The target is mitochondrial palmitoyl-protein thioesterase ABHD10.

Target sequence: MNTLFIKNRKGQKVSVLVEGEDNTAGLAFVMHGLGGWKEQPHIQTFSNTFLENGFTSVRFDTTNTYGESEGNYEEATTTNYYEDLEDVILWTKGQSWYKEPFWLAGHSLGGICTALYAEKHLERIVGLAPISAVVSGNLSATTPKYAVAMNTWEKTGWFEYRSSSDSGRMKRLPWSHMVDRLTYDLLPEAHKLTMPVLLIVGDQDDSTPSEHQKMLFDAIVGPKEMHIIKGAPHTFVDPKHLEEIKTLFDRWIKKYA

Starting nanobody, numbered sequentially along the chain: QVQLVESGGGLVQAGGSLRLSCAASGFTFSIFSIAWYRQAPGKEREWVAAIAGSSSYTKYADSVKGRFTISRDNAKNTVYLQMNSLKPEDTAVYYCYVSTEGPYWGQGTQVTVSA

The predicted pose of the binder on its target:
């Protein structure tokens, strides 16, 4: 377990965890979603499945989250999460264990970030797993989580809510978070996802529902599979759901590694 | 039905200006981000600019920053792209785009910038 700090393009500390540096099967990056951190159960499940398949695994806390990186949650945007992903990948290019092409897995906001990276750098990516991914900022605005809040959020400048990932912590996000998110969309360039893609979503997901994943699935032209986890919410914490996800990841990795 | 209809394209000399319009219908215009994309002959479609719902928040591709301005009129359900200081490399078909319950594109409007 090698946790270390790097600096992003803004000079902020980013906490990075590298595991399996001596492993030779490949390199994988695993990215958390909004307000997440690199030790969440589902993030560890993705990373451990790569490690068990002989990969080097890289996880990190974005800035502006509740992990060990700098920043404030109220400054979180899709843009800052994406830029932290780029900066972590750039840093890894100087490491002895760096390999191209590599694998990406991301949950929620990390799902759209890893998929956007793959759309831009498709030659670098062996496999992509956007899990319960944000597909489009516009689609986010239509969901049960956000739709009823949109007018109040804009007028007051703030969206206040109770955390789904941190047991009842009250959080708030400025309207600028949603405005930034509204500018991102995977669908126009999803045809660039020519690498194998694994989509997983819970059927109880009110933030990034299966209908959104189906739109992304249909727009992908390369090898693809989509799985719906019955009874699962947006953030996977139930051991039953995590075991099902691990099985799906393991099969997918073995198929395309 | 979601419809997007672009207009305002044409032929212009380098250094000139054009204003594109995208008339939208069939969805709640004021809450959705609208984007402009363009596709030059023999090239892939590329993102140009986006504007959030009832906000003045905008984003631009690096290649057009400072020259292009995206705006919207929610009363008219219309998005505009003001293109100034046009260059030959801006020659493309320009598309308006929105995702609502699915992805929707306009038919496109041709912009041709002569040397």
């Amino acid at each position: 377990m090698n946790t270390l700090f790097i600096k992003n393009r803004k000079g902020q500390k980013v906490s990075v965890l590298v595991e399996g540096e001596d492993n030779t099967a490949g390199l994988a990056f695993v990215m958390h979603g909004l307000g997440g951190w690199k030790e969440q159960p589902h993030i560890q499940t993705f990373s451990n499945t790569f490690l068990e398949n002989g990969f080097t695994s890289v996880r990190f806390d974005t800035t502006n989250t509740y992990g060990e990186s700098e920043g404030n949650y109220e400054e979180a945007t899709t843009t800052n999460y994406y830029e932290d992903l780029e900066d972590v990948i750039l840093w890894t290019k100087g490491q002895s264990w760096y390999k191209e092409p590599f694998w990406l897995a991301g949950h929620s906001l990390g799902g759209i970030c890893t998929a956007l990276y793959a759309e831009k750098h498709l030659e670098r990516i062996v496999g992509l797993a956007p899990i319960s991914a944000v597909v489009s900022g516009n689609l986010s605005a239509t969901t049960p989580k956000y739709a009823v809040a949109m007018n109040t959020w804009e007028k007051t400048g703030w969206f206040e809510y109770r955390s789904s990932s941190d047991s009842g912590r009250m959080k708030r996000l400025p309207w600028s978070h949603m405005v930034d998110r509204l500018t991102y969309d995977l669908l126009p360039e999803a045809h660039k996802l020519t690498m194998p893609v694994l989509l997983i979503v819970g059927d109880q997901d009110d933030s990034t529902p299966s209908e959104h994943q189906k739109m992304l699935f249909d727009a992908i032209v390369g090898p693809k599979e989509m799985h719906i986890i019955k009874g699962a919410p947006h953030t996977f914490v139930d051991p039953k759901h995590l075991e099902e996800i691990k099985t799906l990841f393991d099969r997918w990795i073995k198929k395309y590694a | 039905q979601v419809q997007l209809v672009e207009s305002g394209g044409g032929l212009v000399q380098a250094g000139g200006s054009l204003r594109l319009s995208c008339a939208a219908s069939g969805f709640t215009f004021s809450i959705f981000s609208i984007a402009w994309y363009r596709q030059a002959p023999g090239k892939e479609r590329e993102w140009v600019a986006a504007i959030a719902g009832s906000s003045s928040y905008t984003k631009y591709a690096d290649s057009v920053k400072g020259r292009f301005t995206i705006s919207r009129d929610n009363a008219k359900n219309t998005v505009y792209l003001q293109m100034n200081s046009l260059k030959p490399e801006d020659t493309a078909v320009y598309y308006c785009y929105v995702s609502t319950e699915g992805p929707y594109w306009g038919q496109g409007t041709q912009v041709t910038v002569s040397a």

All structures and outcomes here are computed predictions, plausible but untested by experiment.

## Variant 1

Problem: Phe32 in CDR1 rests against target Asn138 and Thr142, and Thr100 in CDR3 grazes target Leu139. Tyr57 in CDR2 contacts target Val179, Asp180 and Thr183, hydrogen-bonding to the aspartate. Are Phe32→Gln, Tyr57→Ile and Thr100→Tyr together an improvement or a regression?

Solution: A predicted regression, so the starting sequence remains the working design. No reliable pose emerges. Losing two aromatic contacts may be responsible, but no replacement is isolated.

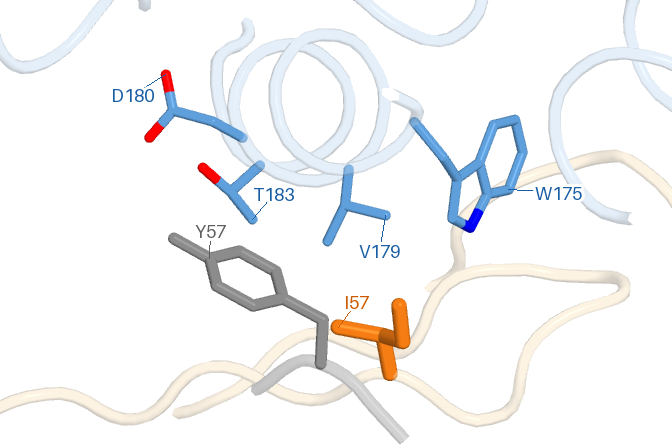
Tyr57→Ile, with the old side chain gray, the new one orange, and target Trp175, Val179, Asp180 and Thr183 blue. The close-ups each come from a single predicted structure, whose polar contacts are dashed; the text follows the consensus of the predictions, so the two can differ.

## Variant 2

Problem: Pro103 in CDR3 lies against target Leu187. Would you keep Pro103→Trp or drop it?

Solution: Drop it; predicted binding suffers. The binder's placement becomes uncertain, perhaps because tryptophan is too bulky for this spot.

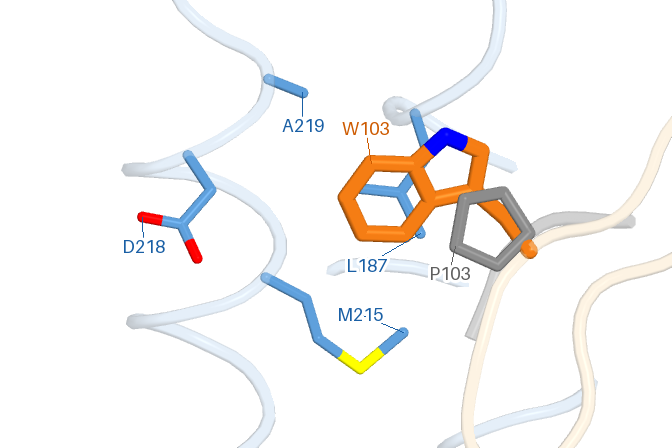
Pro103→Trp beside target Leu187, Met215, Asp218 and Ala219.

## Variant 3

Problem: Ser99 in CDR3 hydrogen-bonds to target Ser136 and Asp185 and, through its backbone, to Asn138. Binder Phe32 contacts target Asn138 and Thr142, while Gly102 brushes target Met215. Is combining Phe32→Tyr, Ser99→Tyr and Gly102→Asp harmful or helpful?

Solution: Harmful, in the model, which finds no convincing pose. Tyrosine may not fit serine's polar niche, though the other replacements could contribute.

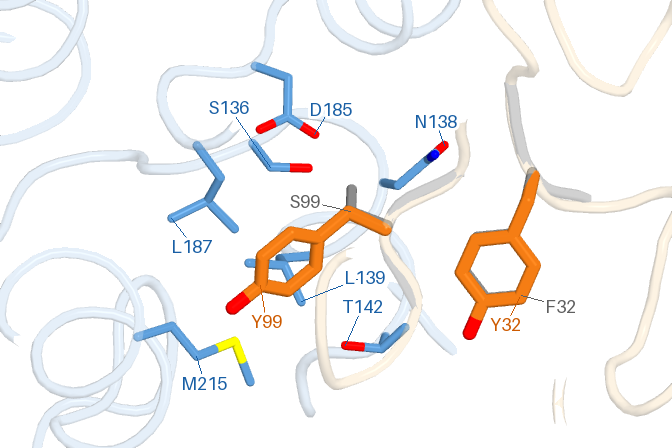
Ser99→Tyr and Phe32→Tyr laid onto the earlier pose, near target Ser136, Asn138, Thr142 and Asp185.

## Variant 4

Problem: Consider binder Ser99 alone, with its bonds to target Ser136, Asn138 and Asp185. Is Ser99→Thr likely to hurt the interaction?

Solution: No, it is predicted to help greatly, and this becomes the working design. Thr99 keeps the bonds to target Asn138 and Asp185, loses that to Ser136, and packs against Leu139 and Leu187. Elsewhere, binder Tyr97 and Pro103 lose target Asp185 and Leu187, respectively. Threonine's extra methyl group probably fills a hydrophobic gap while its hydroxyl preserves a polar anchor.

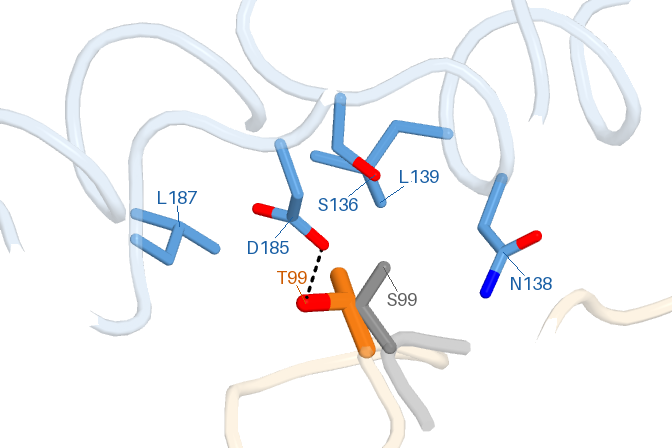
Ser99→Thr among target Ser136, Asn138, Leu139, Asp185 and Leu187.

## Variant 5

Problem: Ser33 in CDR1 touches target Leu182 and hydrogen-bonds to that residue's backbone, while its own backbone bonds to target Asn138. Binder Ser56 has no steady partner, and Glu101 grazes target Met215. Could Ser33→Leu, Ser56→Arg and Glu101→Asp cost the binder some grip?

Solution: No, the modelled grip tightens, and all three carry forward. Leu33 retains the bond to target Asn138 and gives up the one to Leu182, packing against both Leu182 and Thr183. Binder Arg56 and Asp101 gain no contacts, so better hydrophobic packing is a plausible, unproven explanation.

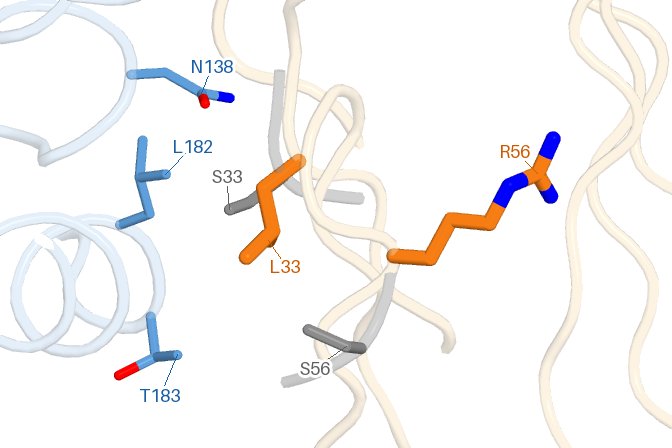
Ser33→Leu and Ser56→Arg, with target Asn138, Leu182 and Thr183.

## Variant 6

Problem: Binder Tyr57 now leans only on target Val179. How would you characterise the outcome of Tyr57→Phe?

Solution: Essentially unchanged predicted binding, so the working design keeps tyrosine. Phe57 contacts target Val179 and Thr183, suggesting that the ring suffices without its hydroxyl.

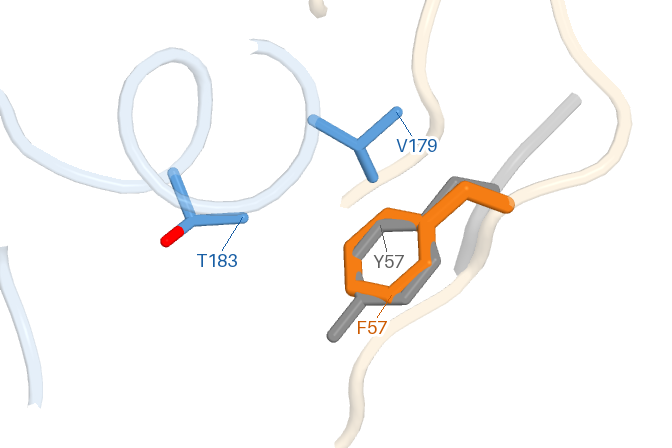
Tyr57→Phe beside target Val179 and Thr183.

## Variant 7

Problem: Binder Phe32 contacts target Asn138 and Thr142, and Ser55 meets target Trp175. Binder Ala52 and Asp101 skim target Leu182 and Met215, respectively. Do Phe32→Leu, Ala52→Val, Ser55→Asn and Asp101→Leu amount to an improvement or a regression?

Solution: A large predicted regression. Val52 gains packing against target Leu182, but Leu32 loses target Thr142, and binder Asn55 and Leu101 make only glancing contacts. The packing lost may outweigh the packing gained.

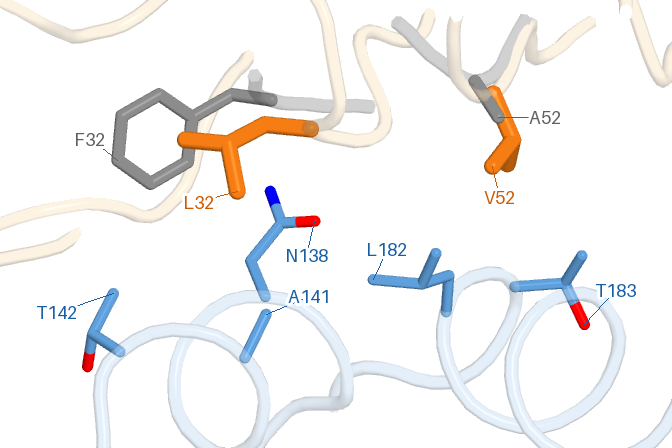
Phe32→Leu and Ala52→Val, with target Asn138, Thr142 and Leu182.

## Variant 8

Problem: Binder Ile31 has no stable contact, Ala52 grazes target Leu182, Thr100 grazes target Leu139, and Pro103 again rests on target Leu187. Would you keep or drop a variant with Ile31→Leu, Ala52→Glu, Thr100→Val and Pro103→Ala?

Solution: Keep it; computed binding improves, and all four enter the working design. Contacts at binder positions 31, 100 and 103 stay as they were, while Glu52 sits near target Glu154, normally an unfavorable pairing of like charges. The contacts do not explain the gain.

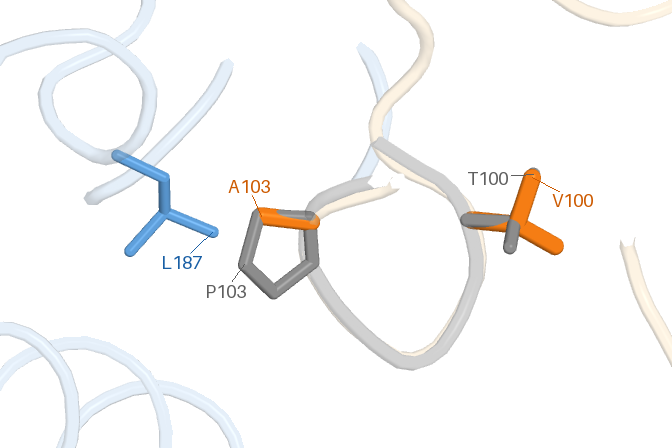
Pro103→Ala and Thr100→Val, with target Leu187.

## Variant 9

Problem: Binder Phe32 still covers target Asn138 and Thr142. In CDR3, Tyr97 lies on target Pro188 and Val98 brushes target Asn138. Are Phe32→Arg, Tyr97→Asn and Val98→Leu jointly harmful or helpful?

Solution: Very harmful, by prediction. No trustworthy pose remains to inspect, but exchanging two aromatic rings for polar side chains plausibly removes useful packing.

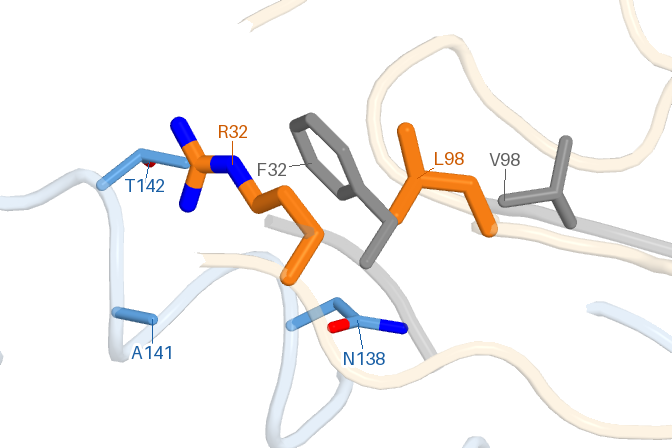
Phe32→Arg and Val98→Leu near target Asn138, Ala141 and Thr142.

## Variant 10

Problem: Binder Phe32 and Tyr97 have those same partners. Thr99 bonds to target Asn138 and Asp185, and Val100 skims target Leu139. Are Phe32→Tyr, Tyr97→Trp, Thr99→Val and Val100→Leu likely to hurt the interaction?

Solution: Yes, they are expected to hurt it badly, and the model cannot place the binder with confidence. Valine resembles threonine in shape but has no hydroxyl to offer target Asp185. That loss may matter, as may the three enlarged side chains.

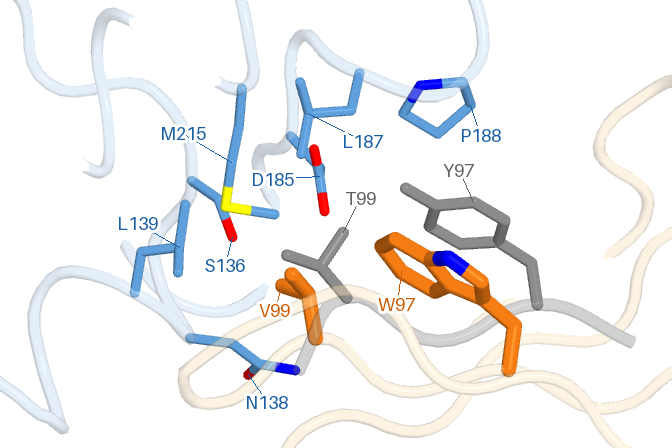
Thr99→Val and Tyr97→Trp, with target Asn138, Leu139, Asp185 and Pro188.

## Variant 11

Problem: Binder Arg56 now forms a salt bridge with target Glu154, which also lies near binder Glu52. Binder Leu31 lacks a steady partner, and Asp101 grazes target Met215. Could the reversions Leu31→Ile, Glu52→Ala, Arg56→Ser and Asp101→Glu cost some grip?

Solution: Yes, the predicted grip loosens. Binder Ile31, Ala52 and Ser56 make no lasting contacts, and Glu101 still grazes target Met215. Losing the salt bridge may cost more than relieving the charge repulsion saves.

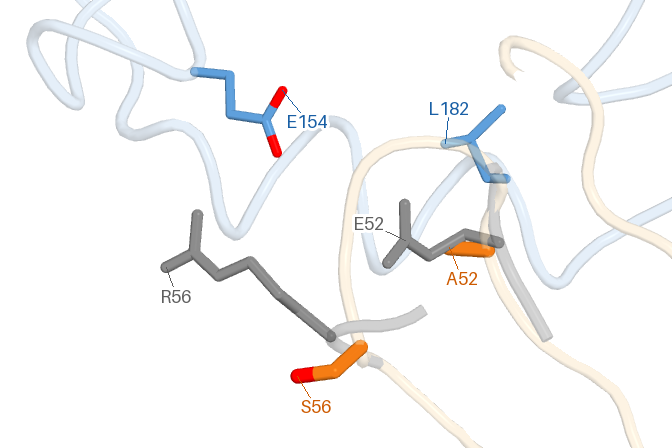
Arg56→Ser and Glu52→Ala, with target Glu154 and Leu182.

## Variant 12

Problem: Binder Leu33 packs against target Leu182 and Thr183, and Tyr97 against target Pro188. Thr99 bonds to target Asn138 and Asp185, while Asp101 brushes target Met215. How would you characterise Leu33→Arg, Tyr97→Ile, Thr99→Ile and Asp101→Glu together?

Solution: Severely impaired binding, as modelled. The binder adopts a different pose, with Arg33 pairing with target Glu19, Glu101 with target Arg169 and Lys171, and both isoleucines touching target Met1. The replacements probably disrupt the original interface, and new salt bridges elsewhere need not compensate.

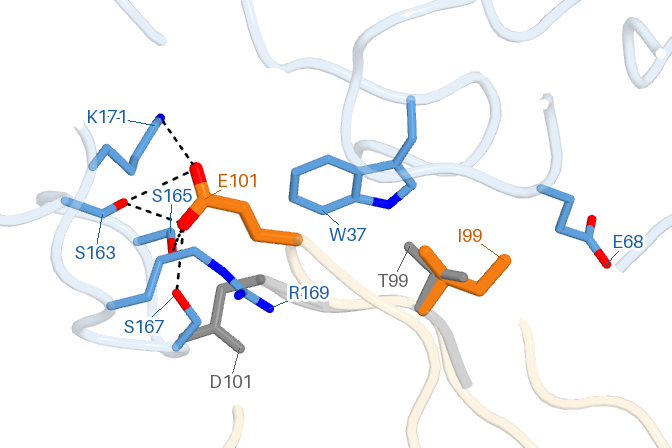
Asp101→Glu and Thr99→Ile, with the old binder laid onto the new pose near target Trp37, Glu68, Arg169 and Lys171.

## Variant 13

Problem: Binder Thr99 nestles against target Ser136 and Leu139 while bonding to Asn138 and Asp185. Is Thr99→Pro an improvement or a regression?

Solution: A large computed regression. Pro99 touches target Asn138 and Leu139 but makes neither hydrogen bond, although binder Tyr97 regains its bond to target Asp185. Proline lacks both a hydroxyl and a backbone NH, which likely explains the loss.

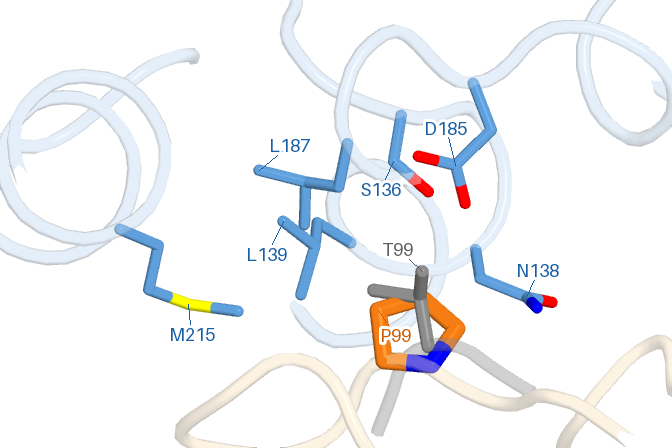
Thr99→Pro among target Ser136, Asn138, Leu139 and Asp185.

## Variant 14

Problem: Binder Leu33 covers target Leu182 and Thr183, its backbone bonding to Asn138. Would you keep Leu33→Thr or drop it?

Solution: Drop it; predicted binding weakens. Thr33 keeps the bond to target Asn138 and adds one to the Leu182 backbone, but loses Thr183. Binder Phe32 and Ala103 also lose target Thr142 and Leu187, respectively. Hydrophobic coverage seems worth more here than an extra hydrogen bond.

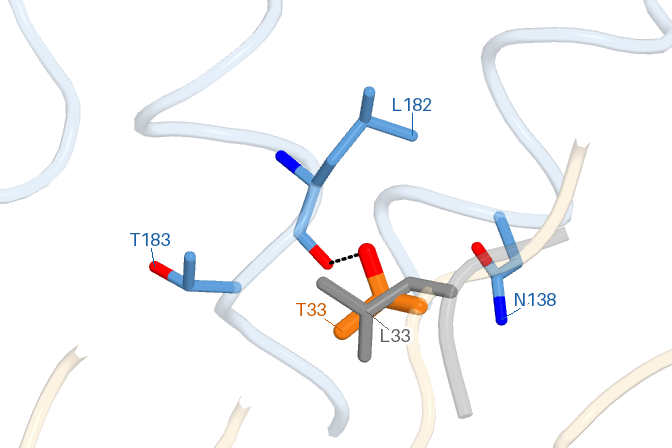
Leu33→Thr beside target Asn138, Leu182 and Thr183.

## Variant 15

Problem: Binder Leu33 sits on target Leu182 and Thr183, Glu52 near target Glu154, and Ala103 on target Leu187. Are Leu33→Ser, Glu52→Ala and Ala103→Pro together harmful or helpful?

Solution: Strongly harmful in the prediction. Ser33 bonds to the backbone of target Leu182 but misses Thr183. Binder Ala52 makes only light contacts, and Pro103 no steady ones. Lost packing is again a likely cause, though no single replacement can take the blame.

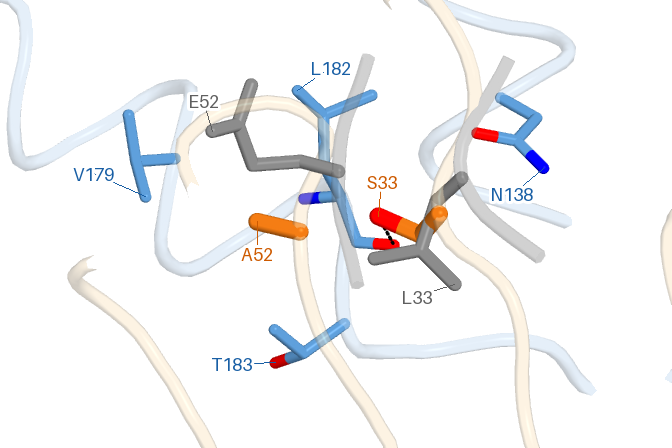
Leu33→Ser and Glu52→Ala, with target Asn138, Val179, Leu182 and Thr183.

## Variant 16

Problem: Binder Tyr57 rests on target Trp175 and Val179, and Thr99 bonds to target Asn138 and Asp185. Binder Asp101 and Gly102 skim target Met215. Could Tyr57→Gly, Thr99→Val, Asp101→Asn and Gly102→Arg cost some grip?

Solution: Yes, the modelled grip loosens sharply, leaving no dependable pose. Removing both the tyrosine ring and the threonine hydroxyl is a reasonable suspect, but the effects cannot be separated.

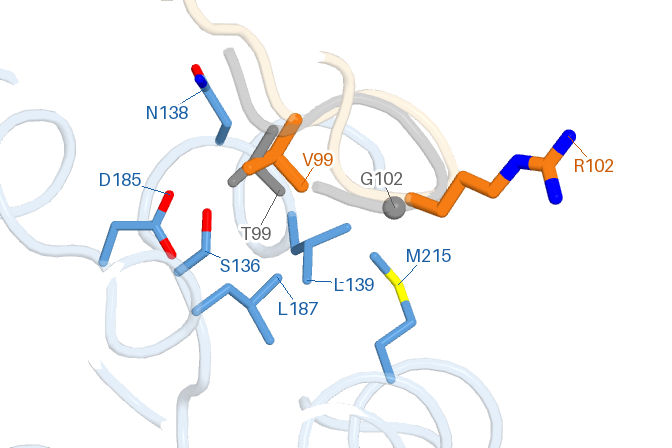
Thr99→Val and Gly102→Arg, with target Asn138, Asp185, Leu187 and Met215.

## What the predictions favor

Variant 8 is the best design overall, with far better predicted binding than the start and a confidently modelled interface. It carries Ile31→Leu, Ser33→Leu, Ala52→Glu, Ser56→Arg, Ser99→Thr, Thr100→Val, Glu101→Asp and Pro103→Ala.

Final sequence: QVQLVESGGGLVQAGGSLRLSCAASGFTFSLFLIAWYRQAPGKEREWVAAIEGSSRYTKYADSVKGRFTISRDNAKNTVYLQMNSLKPEDTAVYYCYVTVDGAYWGQGTQVTVSA

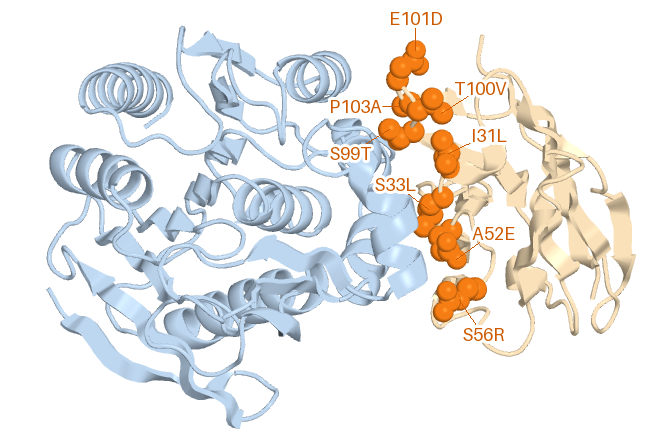
The final complex, with the target pale blue, the binder pale orange, and side chains that differ from the start as orange spheres.

The predictions most clearly favor threonine at binder position 99, which combines packing against target Leu139 with hydrogen bonds to Asn138 and Asp185. At binder position 33 they prefer leucine, covering target Leu182 and Thr183, to a small polar residue. Position 103 appears to suit a compact side chain against target Leu187, and position 57 accepts tyrosine or phenylalanine against target Val179.

With less certainty, since the evidence comes from combined replacements, they favor keeping Phe32 on target Asn138 and Thr142, Tyr97 on target Pro188, and Arg56 paired with target Glu154. The framework contacts, Tyr37 and Trp105 with target Pro188 and Glu44 with target Lys192, remain untested.

The predictions argue against proline at binder position 99, tryptophan at 103, and trading the packing at 33 for a hydrogen bond. They also caution against larger or purely hydrophobic side chains at 99, and against stripping aromatic rings from the interface.